# A nanobody against the helices and strands of an ABM domain

The surface covered by the nanobody lies where a helical stretch of the target meets neighbouring β-strands, with hydrophobic side chains bordered by charged ones. The target is an ABM domain-containing protein from leotiomyceta. All structures here are models, and every verdict on binding is a prediction drawn from them, with nothing measured.

Target sequence: MASLHITWHFAPEHVPTFYEALRPLHEKLVQEKECLYFNVYDIMQQPGVVRLVEIWDCDMKWMAEVQSKKDYYAPFFEATKKISLQPQNIEFMKGVGEFRFMRL

Starting nanobody sequence: QVQLQESGGGLVQAGGSLRLSCAASGSTDTILANGWYRQAPGKEREQVAGIALFGIIDYADSVKGRFTISRDNDTVYLQMNSLKPEDTAVYYCAAGHKNTVTDESAYKYWGQGTQVTVSS

Numbering runs sequentially along each chain, without an antibody scheme. At the outset, the binder's Phe54 sits among target Leu4, Met63, Ser68, Tyr73, Phe77, Ile90 and Phe92, while binder Leu32 and Leu53 also rest on Phe92. The framework makes polar contacts with target Lys61, Glu65 and Lys69. Mutations are always in the binder, and each variant is built on and compared with the reference, the best design up to that point.

## The helical rim and target Phe92

The first variant is Leu32→Phe + Gly55→Arg + Val101→Thr. Leu32, in CDR1, lies on target Phe92; Gly55, in CDR2, grazes Ser68; Val101, in CDR3, has no lasting contact. It comes out ahead in the prediction and becomes the reference. Phe32 reaches target Met60 as well as Phe92. Arg55 lies along Lys69, Tyr73 and Ala74, hydrogen-bonds to the Lys69 backbone and forms a salt bridge with Asp71, while Thr101 makes no steady contact. Binder Asp58 also pairs with target Lys81, although the framework loses its backbone hydrogen bonds. The larger side chains at 32 and 55 plausibly share the credit.

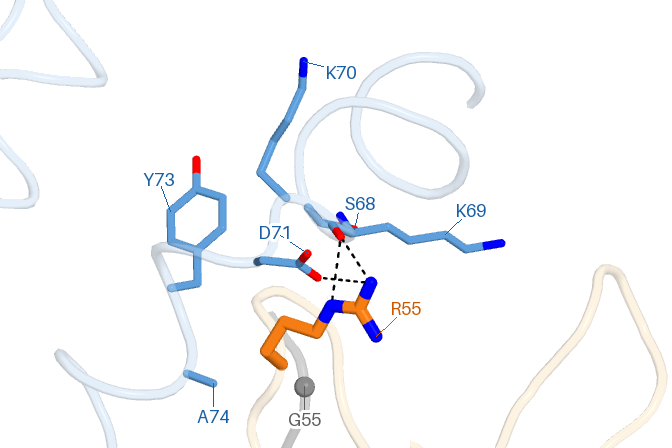
Gly55→Arg near target Lys69, Asp71 and Tyr73, with the old side chain gray, the new one orange and target residues blue. Throughout, dashed lines are the polar contacts of just the one model drawn; the text follows the consensus of the predictions, so the two can differ.

Phe32→Ala + Ile56→Val shortens the residue spanning target Met60 and Phe92 and the CDR2 residue resting on Phe77. The prediction puts it behind. Val56 still meets Phe77, but Ala32 only brushes Phe92, and binder Asn99 loses its hold on that ring. Reduced hydrophobic cover is the likely cost.

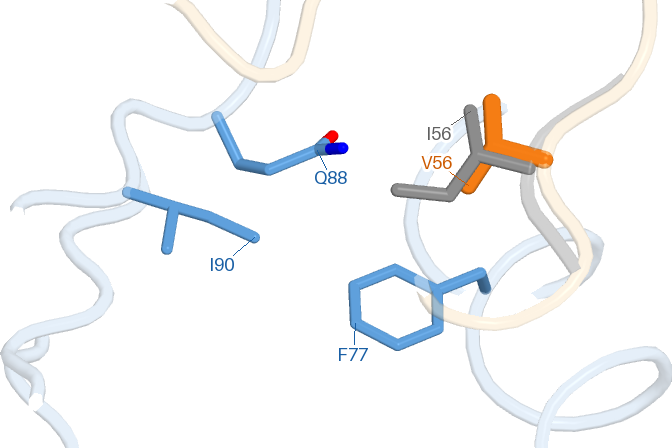
Ile56→Val with target Phe77, Gln88 and Ile90.

In Arg55→Gly + Asn99→Gly, the outgoing residues are the partner of target Asp71 and a CDR3 residue lying against Ile90 and Phe92. This variant comes out behind. Gly55 merely skims Ser68 and Ala74, and Gly99 skims Ile90. Without side chains, both positions give up packing, and either loss could matter.

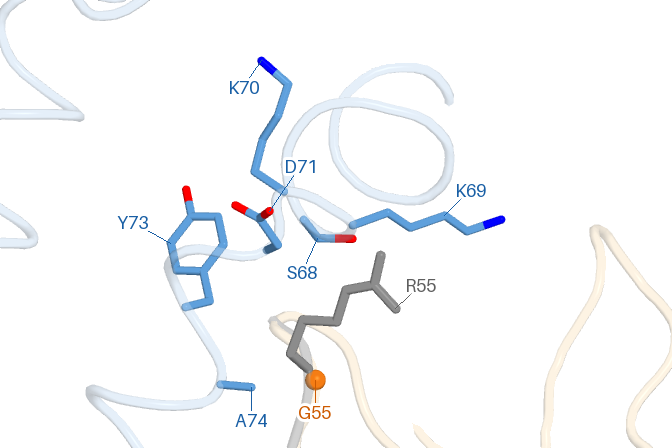
Arg55→Gly with target Ser68, Lys69, Asp71 and Ala74.

Phe54→Tyr + Arg55→Ala alters the ring in the hydrophobic cluster, whose backbone now hydrogen-bonds to target Ser68, and the arginine bridging to Asp71. Predicted binding falls behind the reference. Tyr54 keeps the phenylalanine's contacts, whereas Ala55 reaches only Ala74. The missing arginine interactions offer one explanation, and a hydroxyl in nonpolar surroundings another.

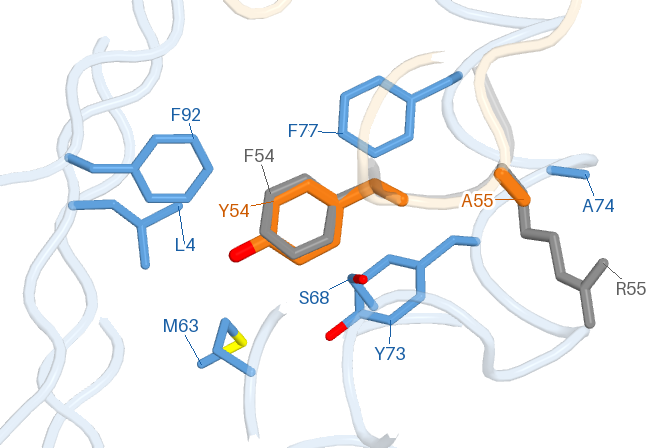
Phe54→Tyr + Arg55→Ala with target Met63, Tyr73, Ala74 and Phe77.

Phe54→Tyr + Arg55→Asp + Asp58→Glu changes the same pair, along with the CDR2 partner of target Lys81. It also ends up behind. Glu58 preserves that salt bridge, but Tyr54 loses Met63 and the Ser68 hydrogen bond, and Asp55 hardly reaches Ser68 and Lys69. An acid is probably ill suited to a position that paired with target Asp71.

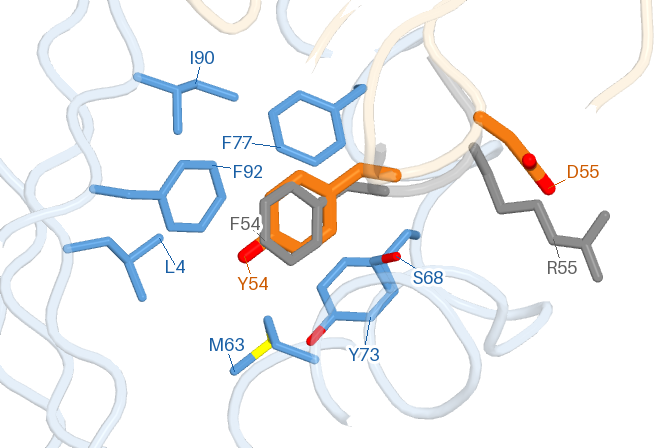
Phe54→Tyr + Arg55→Asp with target Ser68, Tyr73 and Phe77.

Leu53→Ile + Asn99→Met replaces two neighbours of target Phe92: Leu53, in CDR2, also touches Ala64, and Asn99 touches Ile90. The pair comes out behind in the prediction. Ile53 trades Ala64 for Ser68, binder Phe32 picks up Ala64, and Met99 keeps the asparagine's partners. These contacts do not explain the decline.

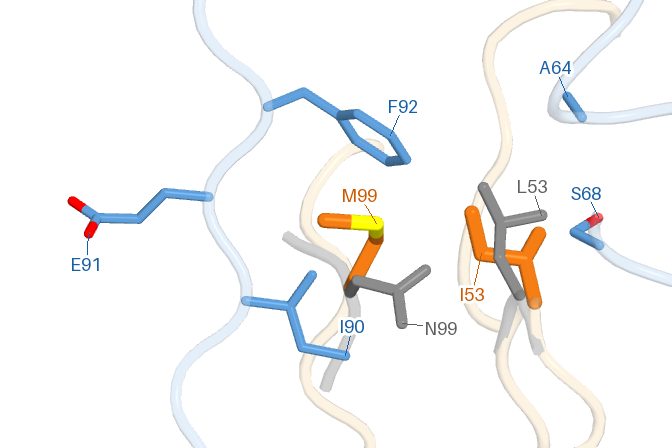
Leu53→Ile + Asn99→Met with target Ala64, Ser68, Ile90 and Phe92.

With Phe32→Val + Leu53→Gly, the residues covering target Met60, Ala64 and Phe92 shrink together. The result is far behind, and the model cannot place the binder reliably. There are no new contacts to interpret, but stripping this much nonpolar surface may leave too little to seat the loops.

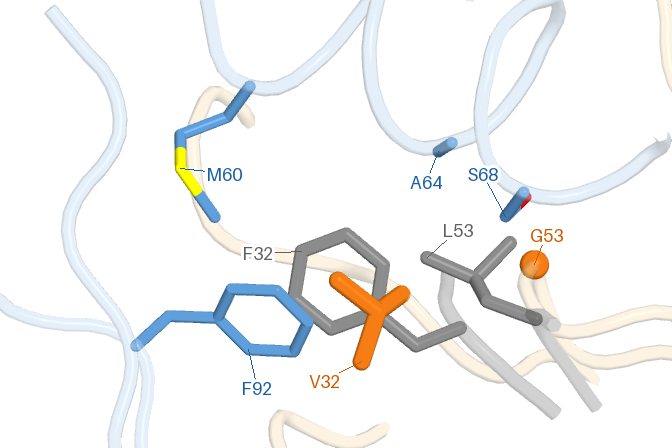
Phe32→Val + Leu53→Gly with target Met60, Ala64 and Phe92.

## The hydrophobic cluster and its CDR2 neighbours

Phe32→Tyr + Phe54→Glu + Asn99→Tyr changes three residues that all contact target Phe92, including the ring within the cluster. The prediction leaves it far behind, with no dependable binding arrangement. Burying a carboxylate among nonpolar side chains is costly, so Glu54 is the natural suspect, although the tyrosines cannot be judged separately.

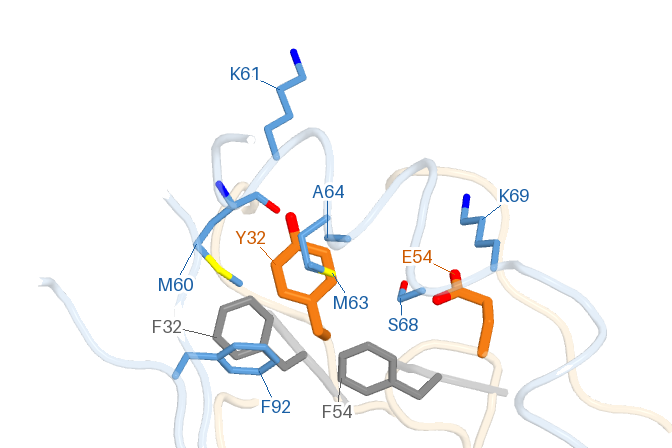
Phe32→Tyr + Phe54→Glu, laid onto the reference pose, with target Met60, Met63 and Phe92.

Phe54→Leu + Ile56→Leu + Ile57→Gln exchanges the central ring, the neighbour of target Phe77, and a residue lightly touching Glu78 and Lys81. It comes out about level, and the reference stays. Leu54 retains much of the cluster but loses Leu4, Met63 and the Ser68 hydrogen bond. Leu56 adds Ile90, and Gln57 grazes Glu78. An aliphatic residue thus appears workable at 54, perhaps with compensation from Leu56.

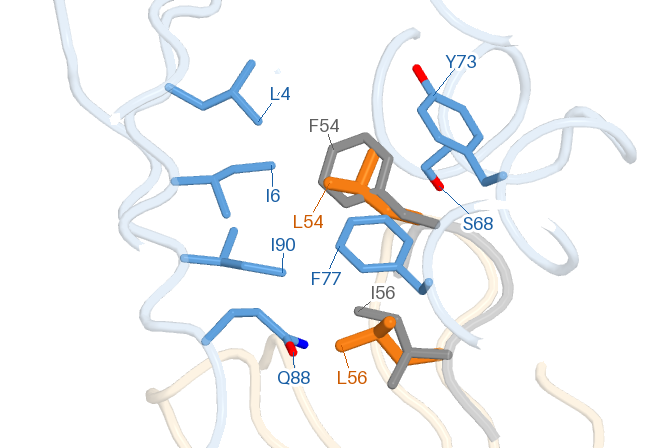
Phe54→Leu + Ile56→Leu with target Tyr73, Phe77 and Ile90.

Phe54→Pro + Arg55→Asp replaces both the ring in the cluster and the partner of target Asp71. This falls far behind, and its docking is uncertain. Proline restricts the backbone and fills less space, which may compound the charge reversal beside it.

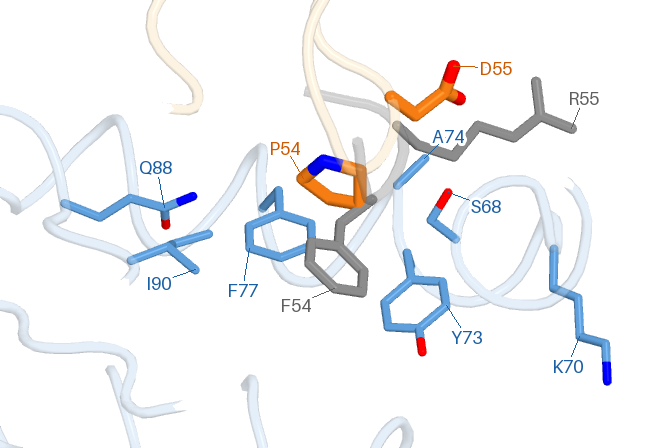
Phe54→Pro + Arg55→Asp with target Ser68, Tyr73 and Phe77.

Ile56→Val + Ile57→Leu makes conservative changes against target Phe77 and at the edge near Glu78 and Lys81. In the prediction it comes out behind. Val56 still contacts Phe77 and Leu57 skims Glu78. The framework regains its backbone hydrogen bonds, but binder Asp72 nears the like-charged target Glu65. The cause is unclear, though valine may fill its space less well.

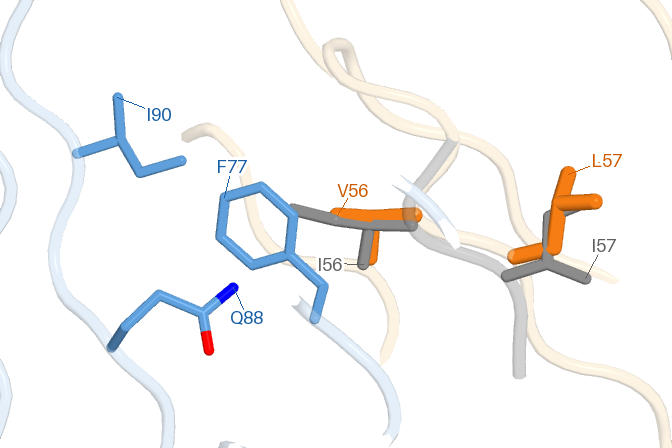
Ile56→Val + Ile57→Leu with target Phe77, Gln88 and Ile90.

## The periphery and the contacts along the helices

Ile57→Glu + Thr100→Asp places acids at that same lightly engaged edge and at a CDR3 position without steady contact. The variant comes out ahead, and both mutations enter the reference. Glu57 only grazes target Glu78, and Asp100 grazes Pro87. In the framework, Arg71 hydrogen-bonds through the backbone to target Lys69 and Asn73 bonds to Lys61, while Asp72 sits near Glu65. Neither acid makes a contact that explains the gain, which may be indirect.

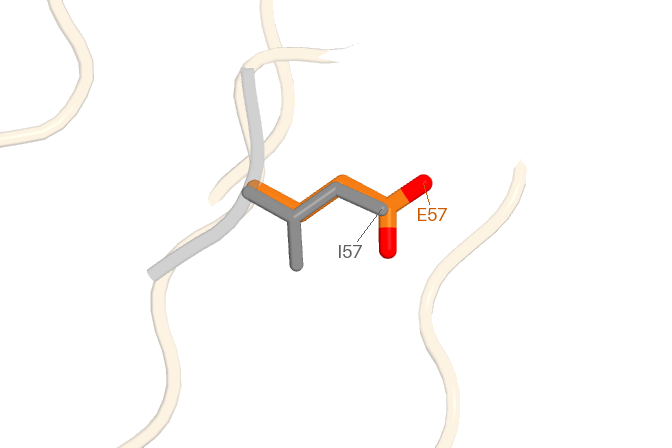
Ile57→Glu, with no target residue near enough to be drawn.

Phe54→Gly + Arg55→Tyr removes the side chain from the cluster and substitutes a ring for the arginine paired with target Asp71. Predicted binding drops far behind, without a trustworthy model of the complex. A ring at 55 apparently cannot make up for an emptied cluster and a missing charge.

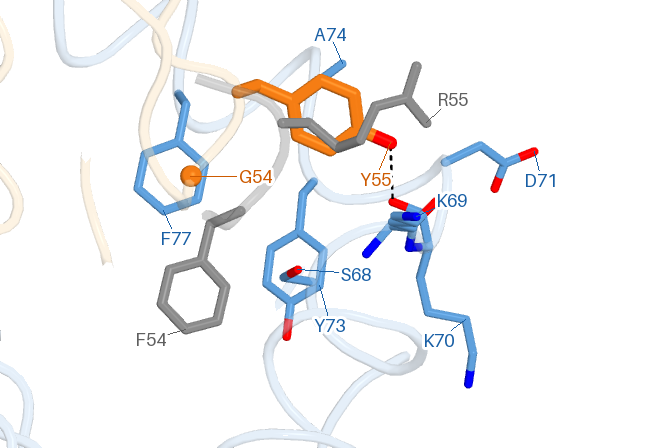
Phe54→Gly + Arg55→Tyr with target Asp71, Tyr73 and Phe77.

Phe32→Asp + Leu53→Ala returns to the residues lying on target Met60, Ala64 and Phe92. It comes out far behind. Asp32 has no lasting contact, Ala53 only brushes Ser68, and framework hydrogen bonds to Lys61 and Lys69 disappear. A short acid and a methyl group presumably cannot cover this nonpolar patch.

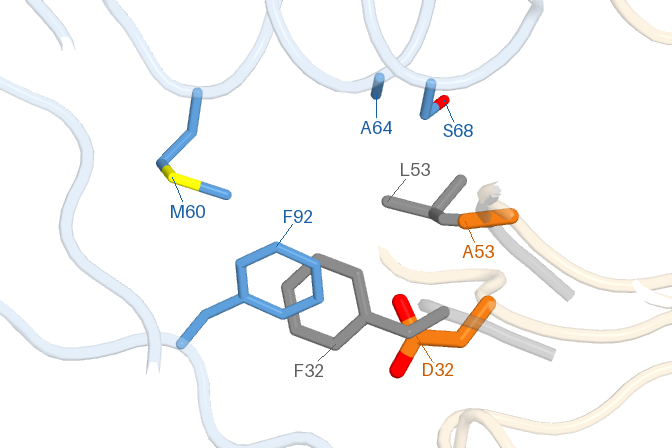
Phe32→Asp + Leu53→Ala with target Met60, Ala64 and Phe92.

Phe32→Leu + Arg55→Gly + Asp100→Asn restores two starting residues, at the positions touching target Met60 and Asp71, and neutralises the acid near Pro87. The prediction places it far behind. Leu32 keeps Phe92 but loses Met60, Gly55 scarcely meets the target, and Asn100 has no steady partner. Binder Asn73 also loses its hydrogen bonds. This supports the joint value of Phe32 and Arg55 without separating them.

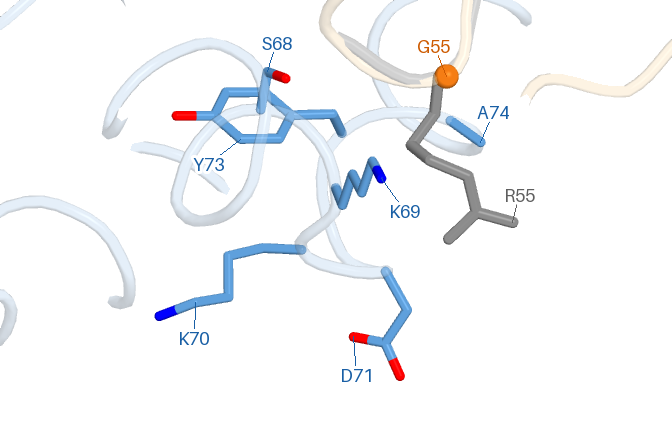
Arg55→Gly with target Lys69, Asp71, Tyr73 and Ala74.

Asp58→Ser + Tyr107→Phe changes the salt-bridge partner of target Lys81 and a CDR3 residue with no regular contact. This pair comes out ahead and is carried into the reference. Neither new residue contacts the target steadily, so the contacts leave the improvement unexplained. The bridge appears dispensable here, as exposed ion pairs often are.

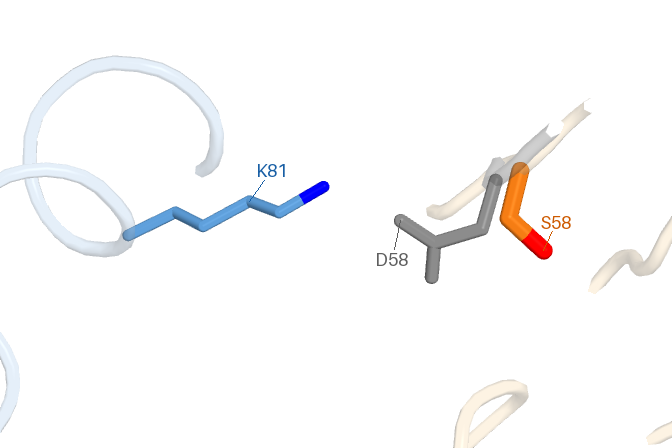
Asp58→Ser with target Lys81.

Phe54→Tyr + Ile56→Leu modifies the ring in the cluster and its neighbour, both in contact with target Phe77. It lands behind in the prediction, although both residues keep their partners. Every variant containing Tyr54 has trailed, which hints at a cost of burying the hydroxyl, but each carries other mutations too.

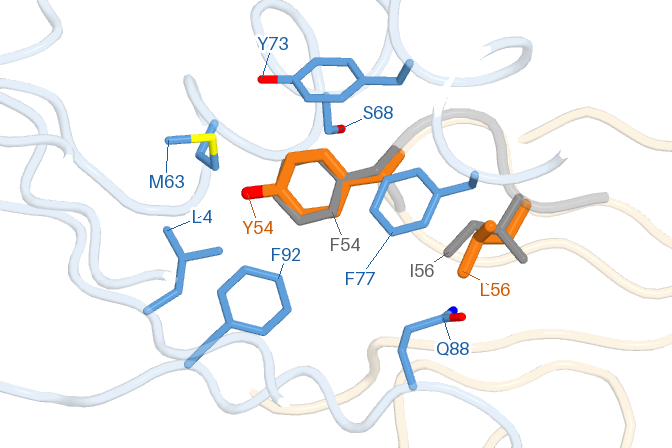
Phe54→Tyr + Ile56→Leu with target Leu4, Met63, Tyr73 and Phe77.

Leu53→Val + Arg55→Val shortens the residue on target Ala64 and Phe92 and the one bridging to Asp71. The outcome is far behind the reference. Val53 keeps its partners, but Val55 retains only packing against Lys69. Binder Phe54 loses its Ser68 hydrogen bond and Ile56 leaves Phe77, suggesting that the two β-branched residues unsettle the loop.

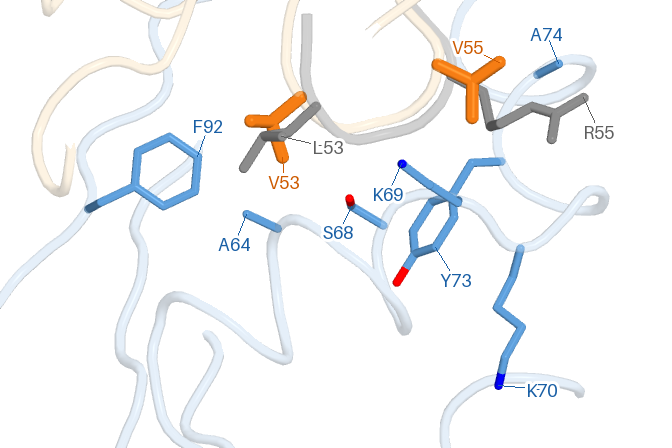
Leu53→Val + Arg55→Val with target Ala64, Lys69, Tyr73 and Phe92.

## The interface as a whole

The best design carries Leu32→Phe + Gly55→Arg + Ile57→Glu + Asp58→Ser + Thr100→Asp + Val101→Thr + Tyr107→Phe. It comes out far ahead of the starting nanobody in the prediction, and its interface is modelled with confidence.

Final nanobody sequence: QVQLQESGGGLVQAGGSLRLSCAASGSTDTIFANGWYRQAPGKEREQVAGIALFRIESYADSVKGRFTISRDNDTVYLQMNSLKPEDTAVYYCAAGHKNDTTDESAFKYWGQGTQVTVSS

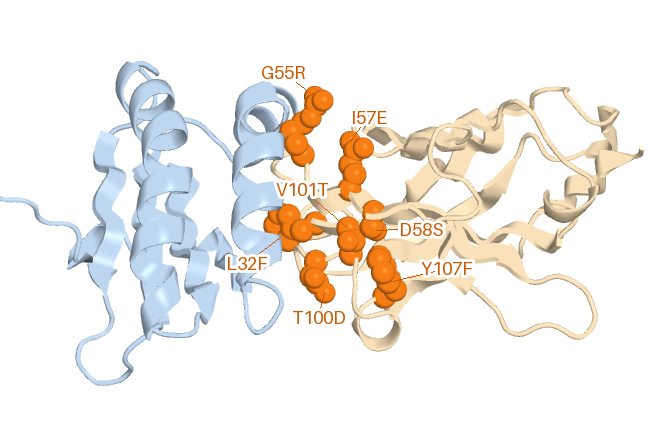
The final complex, with the target pale blue, the binder pale orange and side chains that differ from the start as orange spheres.

Because mutations always came in groups, preferences at single positions remain inferences. The predictions favor a large hydrophobic residue at binder position 54, filling the target cluster around Tyr73, Phe77 and Ile90. Phenylalanine serves, and leucine is tolerated in one combination. They also favor Phe32 and Leu53 over target Met60, Ala64 and Phe92, with Ile56 against Phe77 and Asn99 against Ile90 and Phe92. At the rim they favor Arg55, whose long side chain packs along the surface and whose charge complements target Asp71. Peripheral positions 57, 58 and 100 accept polar or acidic residues, and a salt bridge to target Lys81 is not required.

The predictions disfavor small residues at 32 and 53, acids at 32, 54 or 55, and glycine or proline at 54, with milder evidence against Tyr54 and Val56. The modelled target prefers a well-filled nonpolar centre with a long, positively charged side chain at its edge.